The target is a DUF6497 family protein from Roseovarius: MSFLALPSVAEPVTLPSGGQVDLHEILTESGDDAKVTRLRYVTIGYAPDAAGQDSTLRDATFLCQNRALPILSQPTDGQTIIISLADRAAPFGVMDASVAQIFEVFTVRNDTCIWEAF

The starting binder is a nanobody, numbered sequentially along its chain: EVQLVESGGGLVQPGGSLRLSCAASGYTFGIDRMGWYRQAPGKGREFVAAIFSSGSTVYADSVKGRFTISRDNSKNTVYLQMNSLRAEDTAVYYCAARDFFSTIKSYWGQGTQVTVSS

Modelled complex:
């Protein structure tokens, strides 16, 4: 089993809120009936949970629609995309209360990210 | 495990008001949001409103200005005050909650019927 280093992170993304984020990690899971892809972003110079929920939702929707879908090249209807924003990089699956983070879930339909509030 | 129990549904005339309640019990530590979806007969579910652990709120456009979501932290209870009710608000209203841990899990109540008719 070989580990491939992730390529150098692309340039920071400027969000509709004006905030900037770096793509830290992409994780893809082939679940039972649906593909789940997680795009994990790190905020540059701010905490994502301080930005108000309307602003953060707008930013996450922008990331899903304008960055996640193009990066995946062939998203499938019914696929789940999870956008997370954290104030620092943290291992996936580890609960760390010192990390300020939020995430939002989207279902892809007709090349559109449909927000799943729950 | 989290359990959600809705109450407050009923029959009301157009222009009337109802207040829905959703009590959460069990291990609620990781819940980052609670709120409401609704489903009319023969239609898909529709997001109504959410309140986040921060106190921030999000509403569907169809209910803005008429519905207010609020929370009583001491009772782990979320309320949906529905004013100026219309026939199109007729639906089963489902309470929902979401876990903020890296493995996202959603919880749903069994629903409460709201019927708006003259």
């Amino acid at each position: 089993m070989s580990f491939l280093a992730l390529p150098s992170v692309a340039e920071p993304v400027t969000l509709p809120s004006g905030g900037q984020v770096d793509l830290h990690e992409i994780l893809t899971e082939s679940g039972d009936d649906a593909k789940v892809t997680r795009l994990r972003y790190v905020t540059i110079g701010y905490a994502p949970d301080a930005a108000g929920q309307d602003s953060t939702l707008r930013d996450a929707t922008f990331l899903c629609q304008n960055r996640a879908l193009p990066i995946l090249s062939q998203p499938t209807d019914g696929q789940t995309i999870i956008i997370s924003l954290a104030d620092r990089a943290a291992p996936f699956g580890v609960m760390d209360a010192s990390v300020a983070q939020i995430f939002e879930v989207f279902t892809v339909r007709n090349d559109t990210c449909i927000w799943e509030a729950f | 495990e989290v359990q959600l129990v809705e109450s407050g549904g009923g029959l009301v005339q157009p222009g009337g008001s109802l207040r829905l309640s959703c009590a959460a019990s069990g291990y609620t530590f990781g819940i980052d949001r609670m709120g409401w979806y609704r489903q009319a007969p023969g239609k898909g579910r529709e997001f109504v409103a959410a309140i986040f652990s921060s106190g921030s709120t999000v509403y569907a456009d169809s209910v803005k200005g008429r519905f207010t979501i609020s929370r009583d932290n001491s009772k782990n209870t979320v309320y949906l005050q529905m004013n100026s009710l219309r026939a199109e608000d007729t639906a089963v209203y489902y309470c929902a909650a979401r876990d903020f841990f890296s493995t996202i899990k959603s919880y749903w109540g069994q629903g409460t019927q709201v019927t708006v008719s003259s």

All structures and effects described here come from a prediction model, not from measurement, and real binding may differ.

What does R33->V + G35->D + F52->Q do to the starting binder? Its R33 forms a salt bridge with target E104, hydrogen-bonds to the backbone of target A117 and rests against target F118. Binder G35 grazes F118, and F52 lies against target Q53.

Predicted affinity decreases sharply, so the starting design remains the baseline. No reliable complex emerges, which leaves no contacts to show which mutation is responsible.

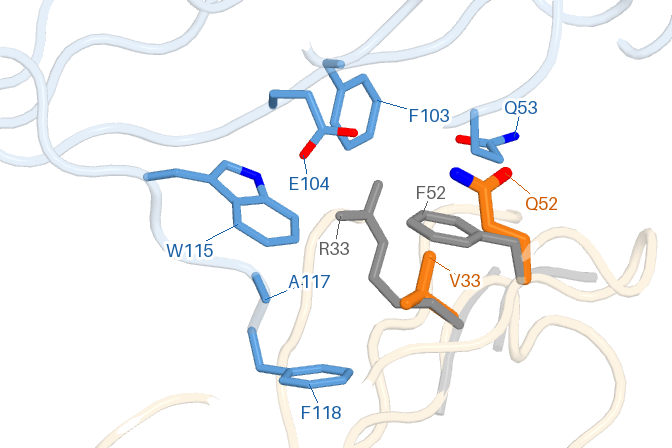
R33->V and F52->Q are overlaid on the earlier pose near target Q53, E104 and F118, with old side chains gray, new ones orange and target residues blue. Dashes in these pictures mark polar contacts in a single prediction; only those that persist from model to model count as bonds in the text.

How does R33->W + S56->Y + I104->V fare? Besides the arginine, it replaces S56, which touches target Q53, and I104, which sits against target I82, F103 and V105.

This mutant comes out far behind in the prediction, and its placement is uncertain. Losing the arginine or trimming a hydrophobic contact could each contribute.

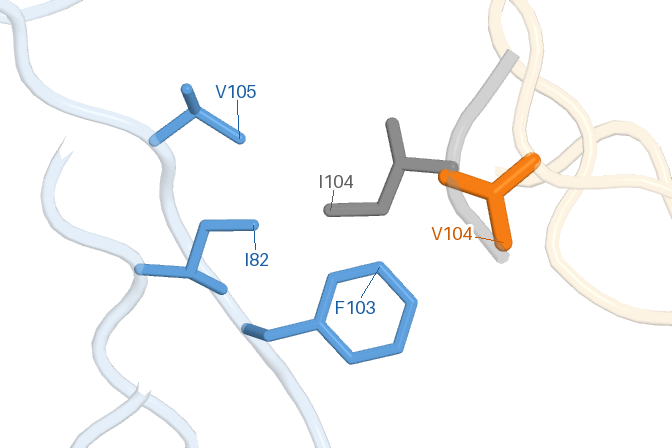
I104->V is overlaid on the earlier pose beside target I82, F103 and V105.

What follows from R33->H + I104->A, which shortens both the partner of target E104 and the side chain lying on target I82?

The modelled interaction gets weaker. Binder H33 contacts target F103 and F118 and bonds to the F103 backbone, but forms no salt bridge, while A104 only brushes target V36. New contacts elsewhere, including binder D32 against target F103, apparently fail to make up for the two longer side chains.

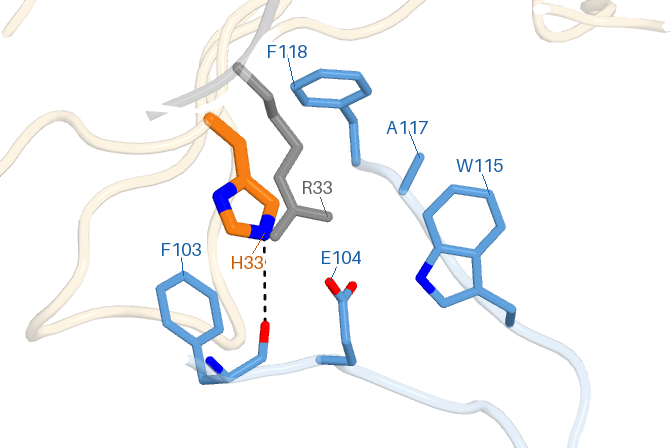
R33->H is shown with target F103, E104 and F118.

Does G35->I + S102->V + S106->Y help or hurt? Binder G35 and S106 both skim target F118, and the backbone of S102 hydrogen-bonds to target R38.

The mutant underperforms badly in silico and has no dependable pose. All three side chains grow, so crowding is a plausible cause, perhaps around target F118.

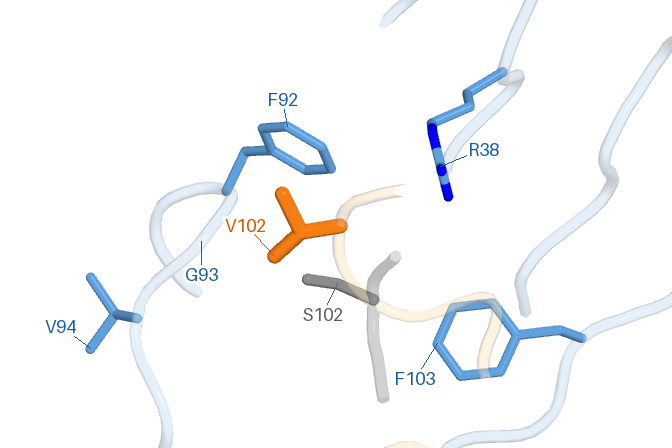
S102->V is shown near target R38, F92 and G93.

What about R33->Q + S102->D, at the residues that bond to target E104 and R38, respectively?

The binder is predicted to bind much more weakly. An aspartate near an arginine might look attractive, but S102 uses its backbone for that bond, so a new side chain need not point toward target R38. Without a credible complex, this remains a guess.

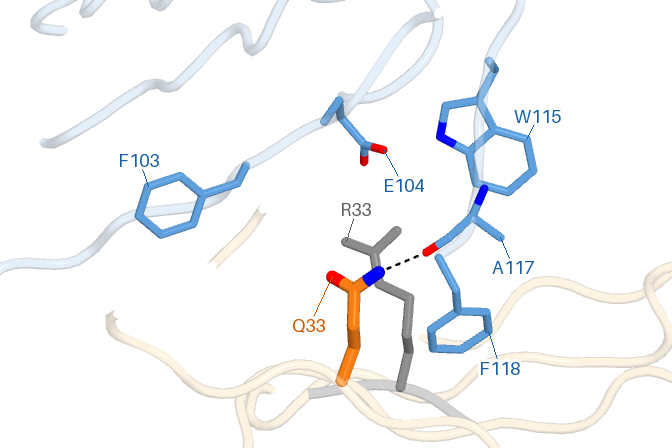
R33->Q is shown with target E104, A117 and F118.

Where does R33->H + F101->Y land? It changes the arginine beside target E104 and F118, along with a CDR3 phenylalanine that leans on target M95.

It lands far behind in the prediction, with no settled binding mode, and the starting design is still the baseline. Histidine 33 allowed a defined pose alongside A104, so the added hydroxyl at 101 may contribute, though it is not tested alone.

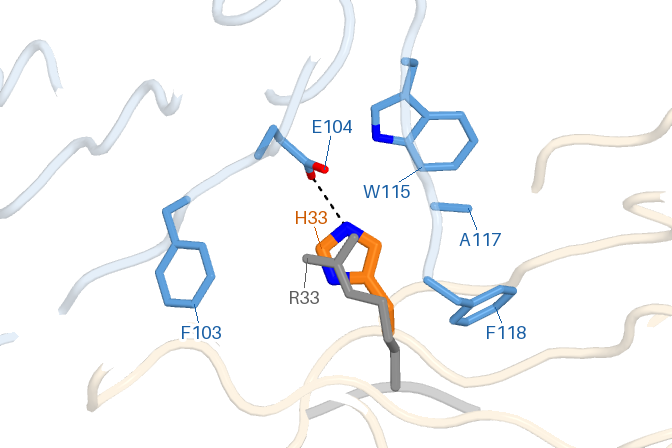
R33->H is shown among target F103, E104, W115 and F118.

How does the binder respond to D99->Q + S102->G? In CDR3, D99 has no lasting contact with the target, while S102 makes the backbone bond to target R38.

Predicted affinity increases, and both mutations enter the baseline. Q99 also lacks a steady partner, G102 just grazes target M95, and binder R98 and I104 lose some packing, so the contacts do not explain the gain. Glycine may let the loop bend more easily, or removing a negative charge may suit this acidic target.

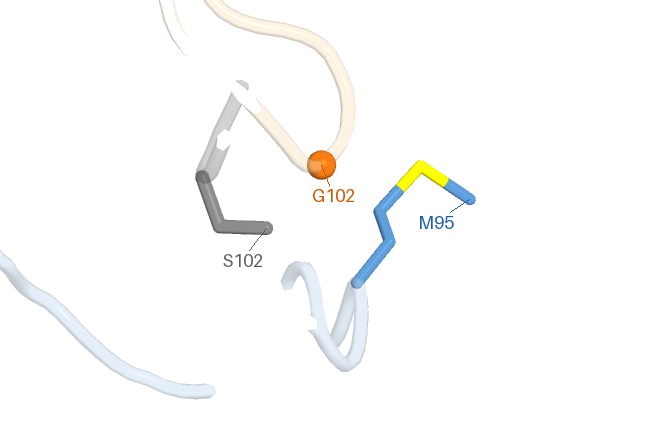
S102->G is shown near target M95, with the old binder overlaid on the new pose.

What is the effect of R33->Y + F52->M + F101->L? In this baseline, R33 still pairs with target E104, F52 touches target Q53 and W115, and F101 meets target M95.

The modelled interaction gets much weaker, and no trustworthy pose is found. With a contact residue changed in every CDR at once, the cause cannot be assigned.

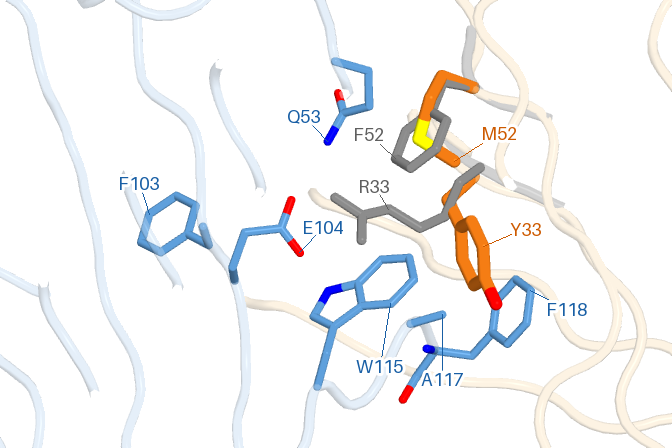
R33->Y and F52->M are overlaid on the earlier pose near target Q53, E104 and W115.

What happens with T57->H + R98->F? T57 in CDR2 lightly touches target D54, and R98 in CDR3 hydrogen-bonds to the backbone of target F103.

This mutant underperforms the baseline in silico. The binder shifts, with F98 against target F118 and H57 making no stable contact, while binder A50 and A96 lose their hold on F118. Phenylalanine cannot supply the arginine's side-chain hydrogen bond, and its ring may disturb how F118 is seated.

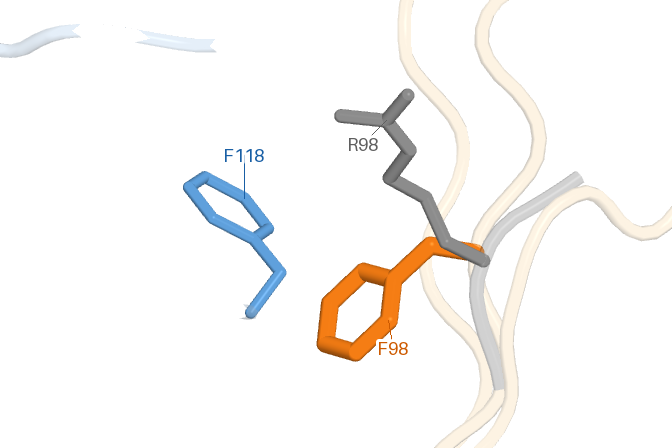
R98->F is shown beside target F118, with the old binder overlaid on the new pose.

How does G102->S + S106->H compare with the baseline? Both old residues make only glancing contact, G102 with target M95 and S106 with target F118.

Predicted affinity decreases. Binder H106, Y37 and R98 gain packing against target F118, but F47 leaves target W115, and S102 merely skims target R38, F92 and G93. Restoring serine may cost the loop a shape that glycine allows, although the histidine could also be responsible.

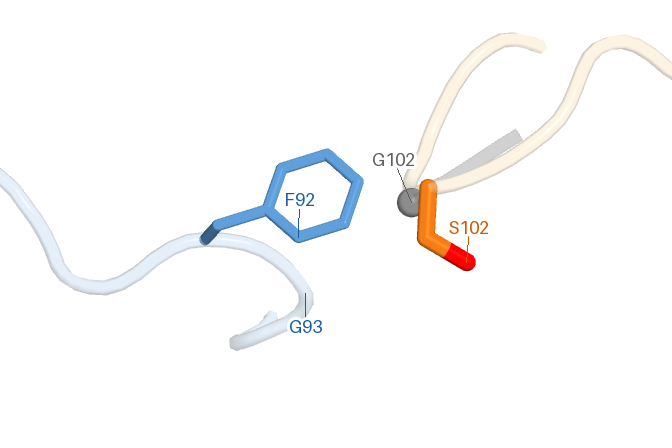
G102->S is shown near target F92 and G93, with the old binder overlaid on the new pose.

What comes of G35->L + R98->E + S106->P? G35 and S106 lie just within reach of target F118, and R98 bonds to the target F103 backbone.

The mutant is predicted to bind far more weakly and cannot be placed reliably. Bulk at 35, a reversed charge at 98 and a constrained backbone at 106 are all possible causes.

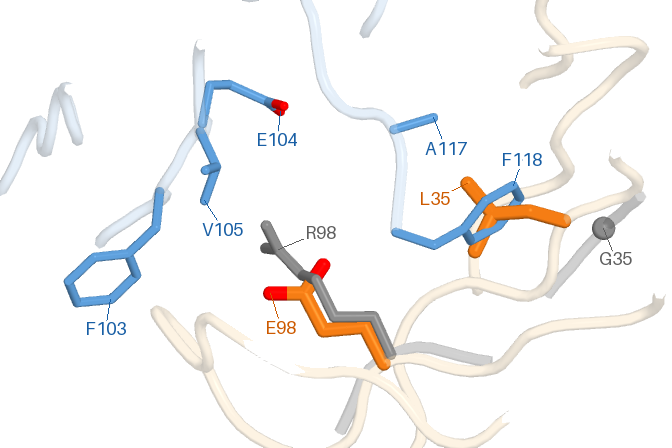
R98->E and G35->L are overlaid on the earlier pose near target F103, E104 and F118.

Does F29->V + T103->P make a difference? Neither binder residue, the first in CDR1 and the second in CDR3, has a consistent contact with the target.

The pair comes out ahead in the prediction and joins the baseline. In a shifted pose, V29 meets target M95, P103 rests on target F92, and the backbone of binder F100 bonds to target R38. Proline may steady the loop while offering a nonpolar surface, though the credit could be shared with valine. Binder R33 loses its salt bridge to target E104, suggesting that this charge pair is dispensable.

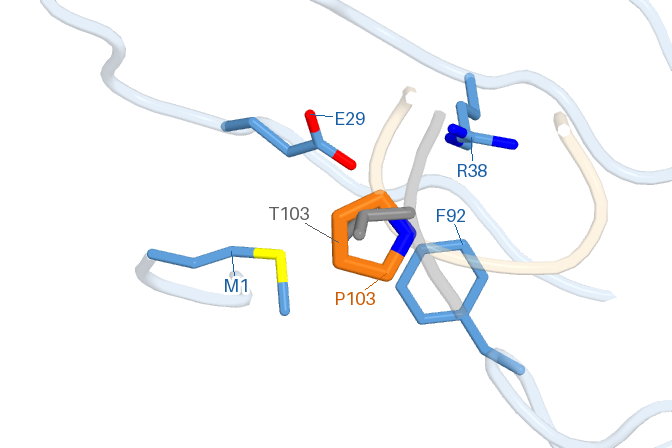
T103->P is shown near target E29, R38 and F92, with the old binder overlaid on the new pose.

What does F100->L + I104->V bring? Binder F100 covers target F103 and V105 while its backbone bonds to target R38, and I104 now touches target V36 and I82.

The modelled interaction gets weaker. L100 keeps the same partners, but V104 trades its packing for a backbone bond to target E29, and binder F101 moves from target G93 and V94 to target F103. The shorter valine may be unable to reach the hydrophobic surface at I82.

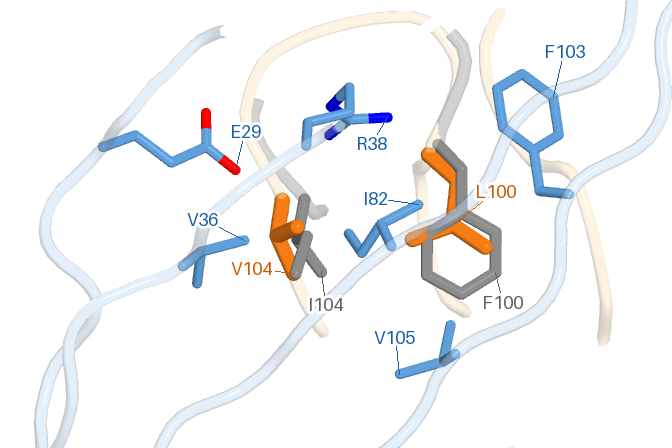
F100->L and I104->V are shown with target E29, R38, I82, F103 and V105.

How does G35->A + F52->Y + F100->L turn out? G35 grazes target F118, F52 only brushes target Q53, E104, W115 and A117, and F100 lies over target F103 and V105.

This mutant is predicted to bind more tightly and becomes the baseline. A35 presses against target F118, Y52 hydrogen-bonds to the target A117 backbone, and L100 preserves the phenylalanine's contacts. Binder R33 gives up its own bond to A117, and F47 and A50 lose contact with F118. The added methyl and hydroxyl plausibly improve the fit. Since L100 appears here too, I104->V is the likelier cause of the previous mutant's loss.

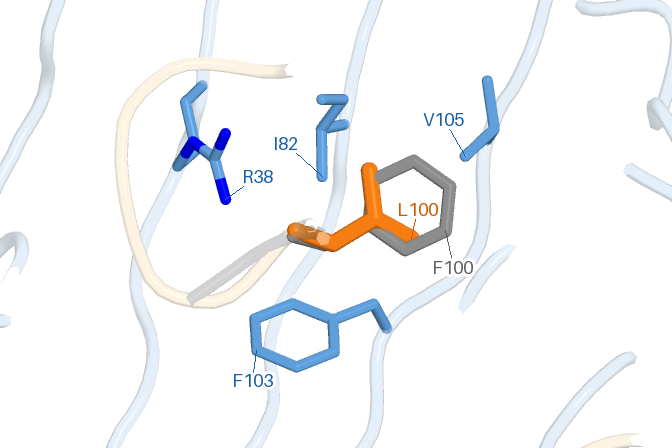
F100->L is shown with target R38, I82, F103 and V105.

What results from A35->T + V58->T + R98->N? Binder A35 and R98 both lie against target F118, R98 also bonds to its backbone, and V58 rests on target W115.

Predicted affinity decreases steeply. The binder moves, leaving T35 without a steady contact, N98 scarcely reaching F118 and T58 skimming target Q53, D54 and W115. Binder R33 and Y52 lose their bonds to the target backbone. New hydrogen bonds form elsewhere but apparently cannot offset the looser enclosure of F118.

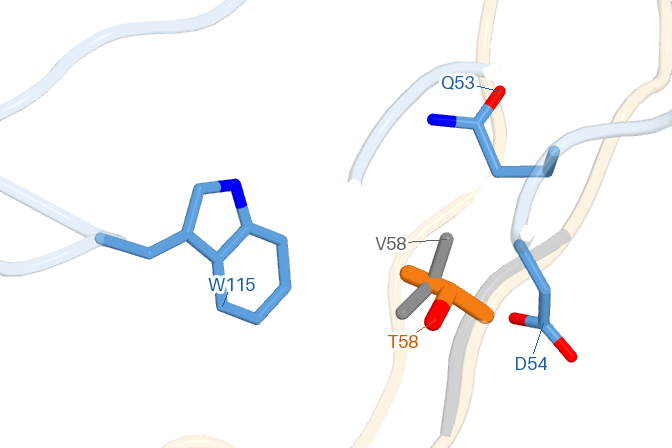
V58->T is shown near target Q53, D54 and W115, with the old binder overlaid on the new pose.

How does Y27->T + R33->K perform? Binder Y27 has no regular target contact, whereas R33 now bonds to the target F103 backbone and lies along target F118.

It underperforms by a wide margin in silico. T27 makes no steady contact either, and K33 forms a salt bridge with target E104 in an altered pose. Binder Y52 and F101 lose their bonds to target A117 and G93, and P103 leaves target F92. Lysine retains the charge, so arginine's value probably lies in its flat, hydrogen-bonding guanidinium group, although T27 could also reshape CDR1.

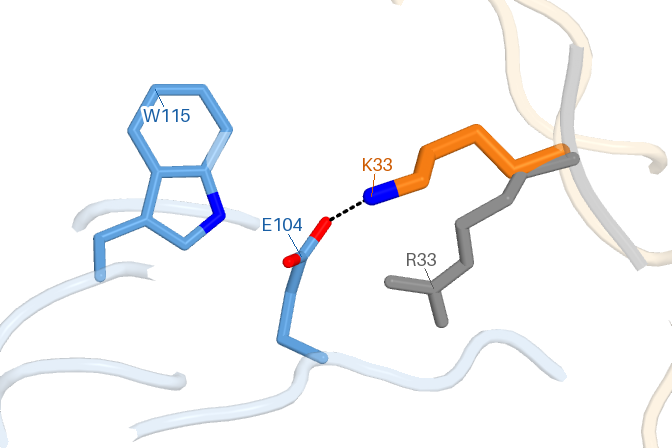
R33->K is shown near target E104 and W115, with the old binder overlaid on the new pose.

What does I104->F + S106->W do? Binder I104 touches target I82 and bonds through its backbone to target E29, while S106 uses both backbone and side chain to bond to target D32.

The modelled interaction becomes far weaker, with no convincing pose. The large rings may not fit, and tryptophan removes the small hydroxyl that suits the target aspartate.

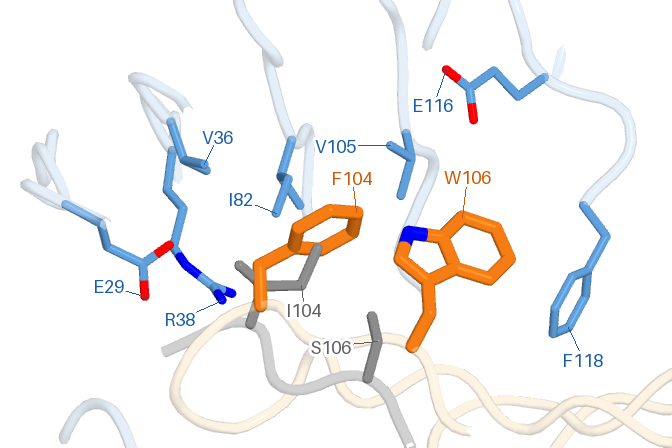
I104->F and S106->W are shown with target E29, V36, I82 and F118.

Where does G102->S + P103->V leave the binder? The G102 backbone now bonds to target R38, and P103 sits against target F92.

The mutant comes out far behind in the prediction. The pose changes, S102 hardly reaches R38, and V103 has no lasting contact. Glycine followed by proline may support a turn that serine and valine reproduce poorly.

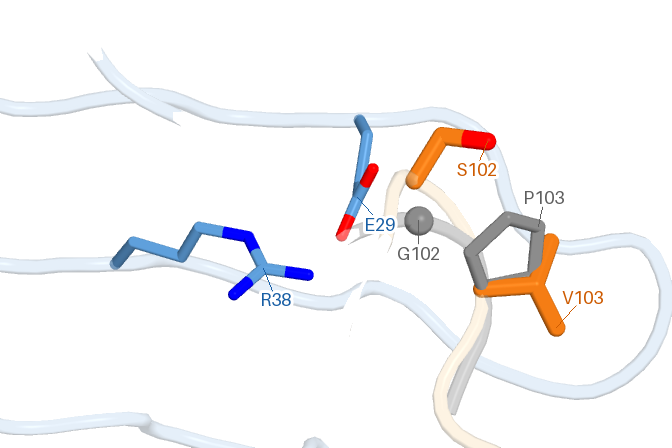
G102->S and P103->V are shown near target E29 and R38, with the old binder overlaid on the new pose.

The best design overall carries F29->V + G35->A + F52->Y + D99->Q + F100->L + S102->G + T103->P. Its interface is modelled with confidence, and it is predicted to bind far more tightly than the start: EVQLVESGGGLVQPGGSLRLSCAASGYTVGIDRMAWYRQAPGKGREFVAAIYSSGSTVYADSVKGRFTISRDNSKNTVYLQMNSLRAEDTAVYYCAARQLFGPIKSYWGQGTQVTVSS

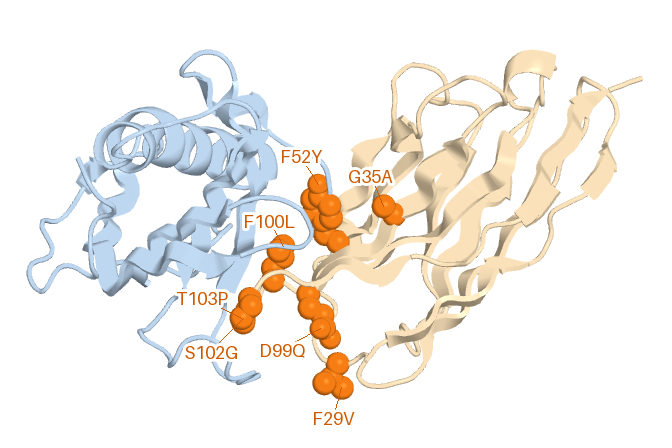
The final complex shows the target in pale blue and the binder in pale orange, with side chains that differ from the start as orange spheres.

The predictions favor a binder that surrounds target F118 with R33, A35, Y37, A96 and R98. Both arginines combine packing with hydrogen bonds to the target backbone, and every mutant that replaces either falls behind. Position 35 appears to suit a side chain no larger than alanine. Nearby, the favored binder has a tyrosine at 52 to bond to the target A117 backbone and a nonpolar V58 against target W115.

Along CDR3, the predictions favor leucine or phenylalanine at 100 against target F103 and V105, F101 along target G93 to M95, and G102 and P103 beside target R38 and F92. They also favor keeping I104 on target I82 and a small, polar S106 next to target D32. They disfavor bulk at 35 or 106, shrinking or enlarging I104, and giving up glycine at 102. Because every mutant combines mutations, these preferences for single positions remain inferences.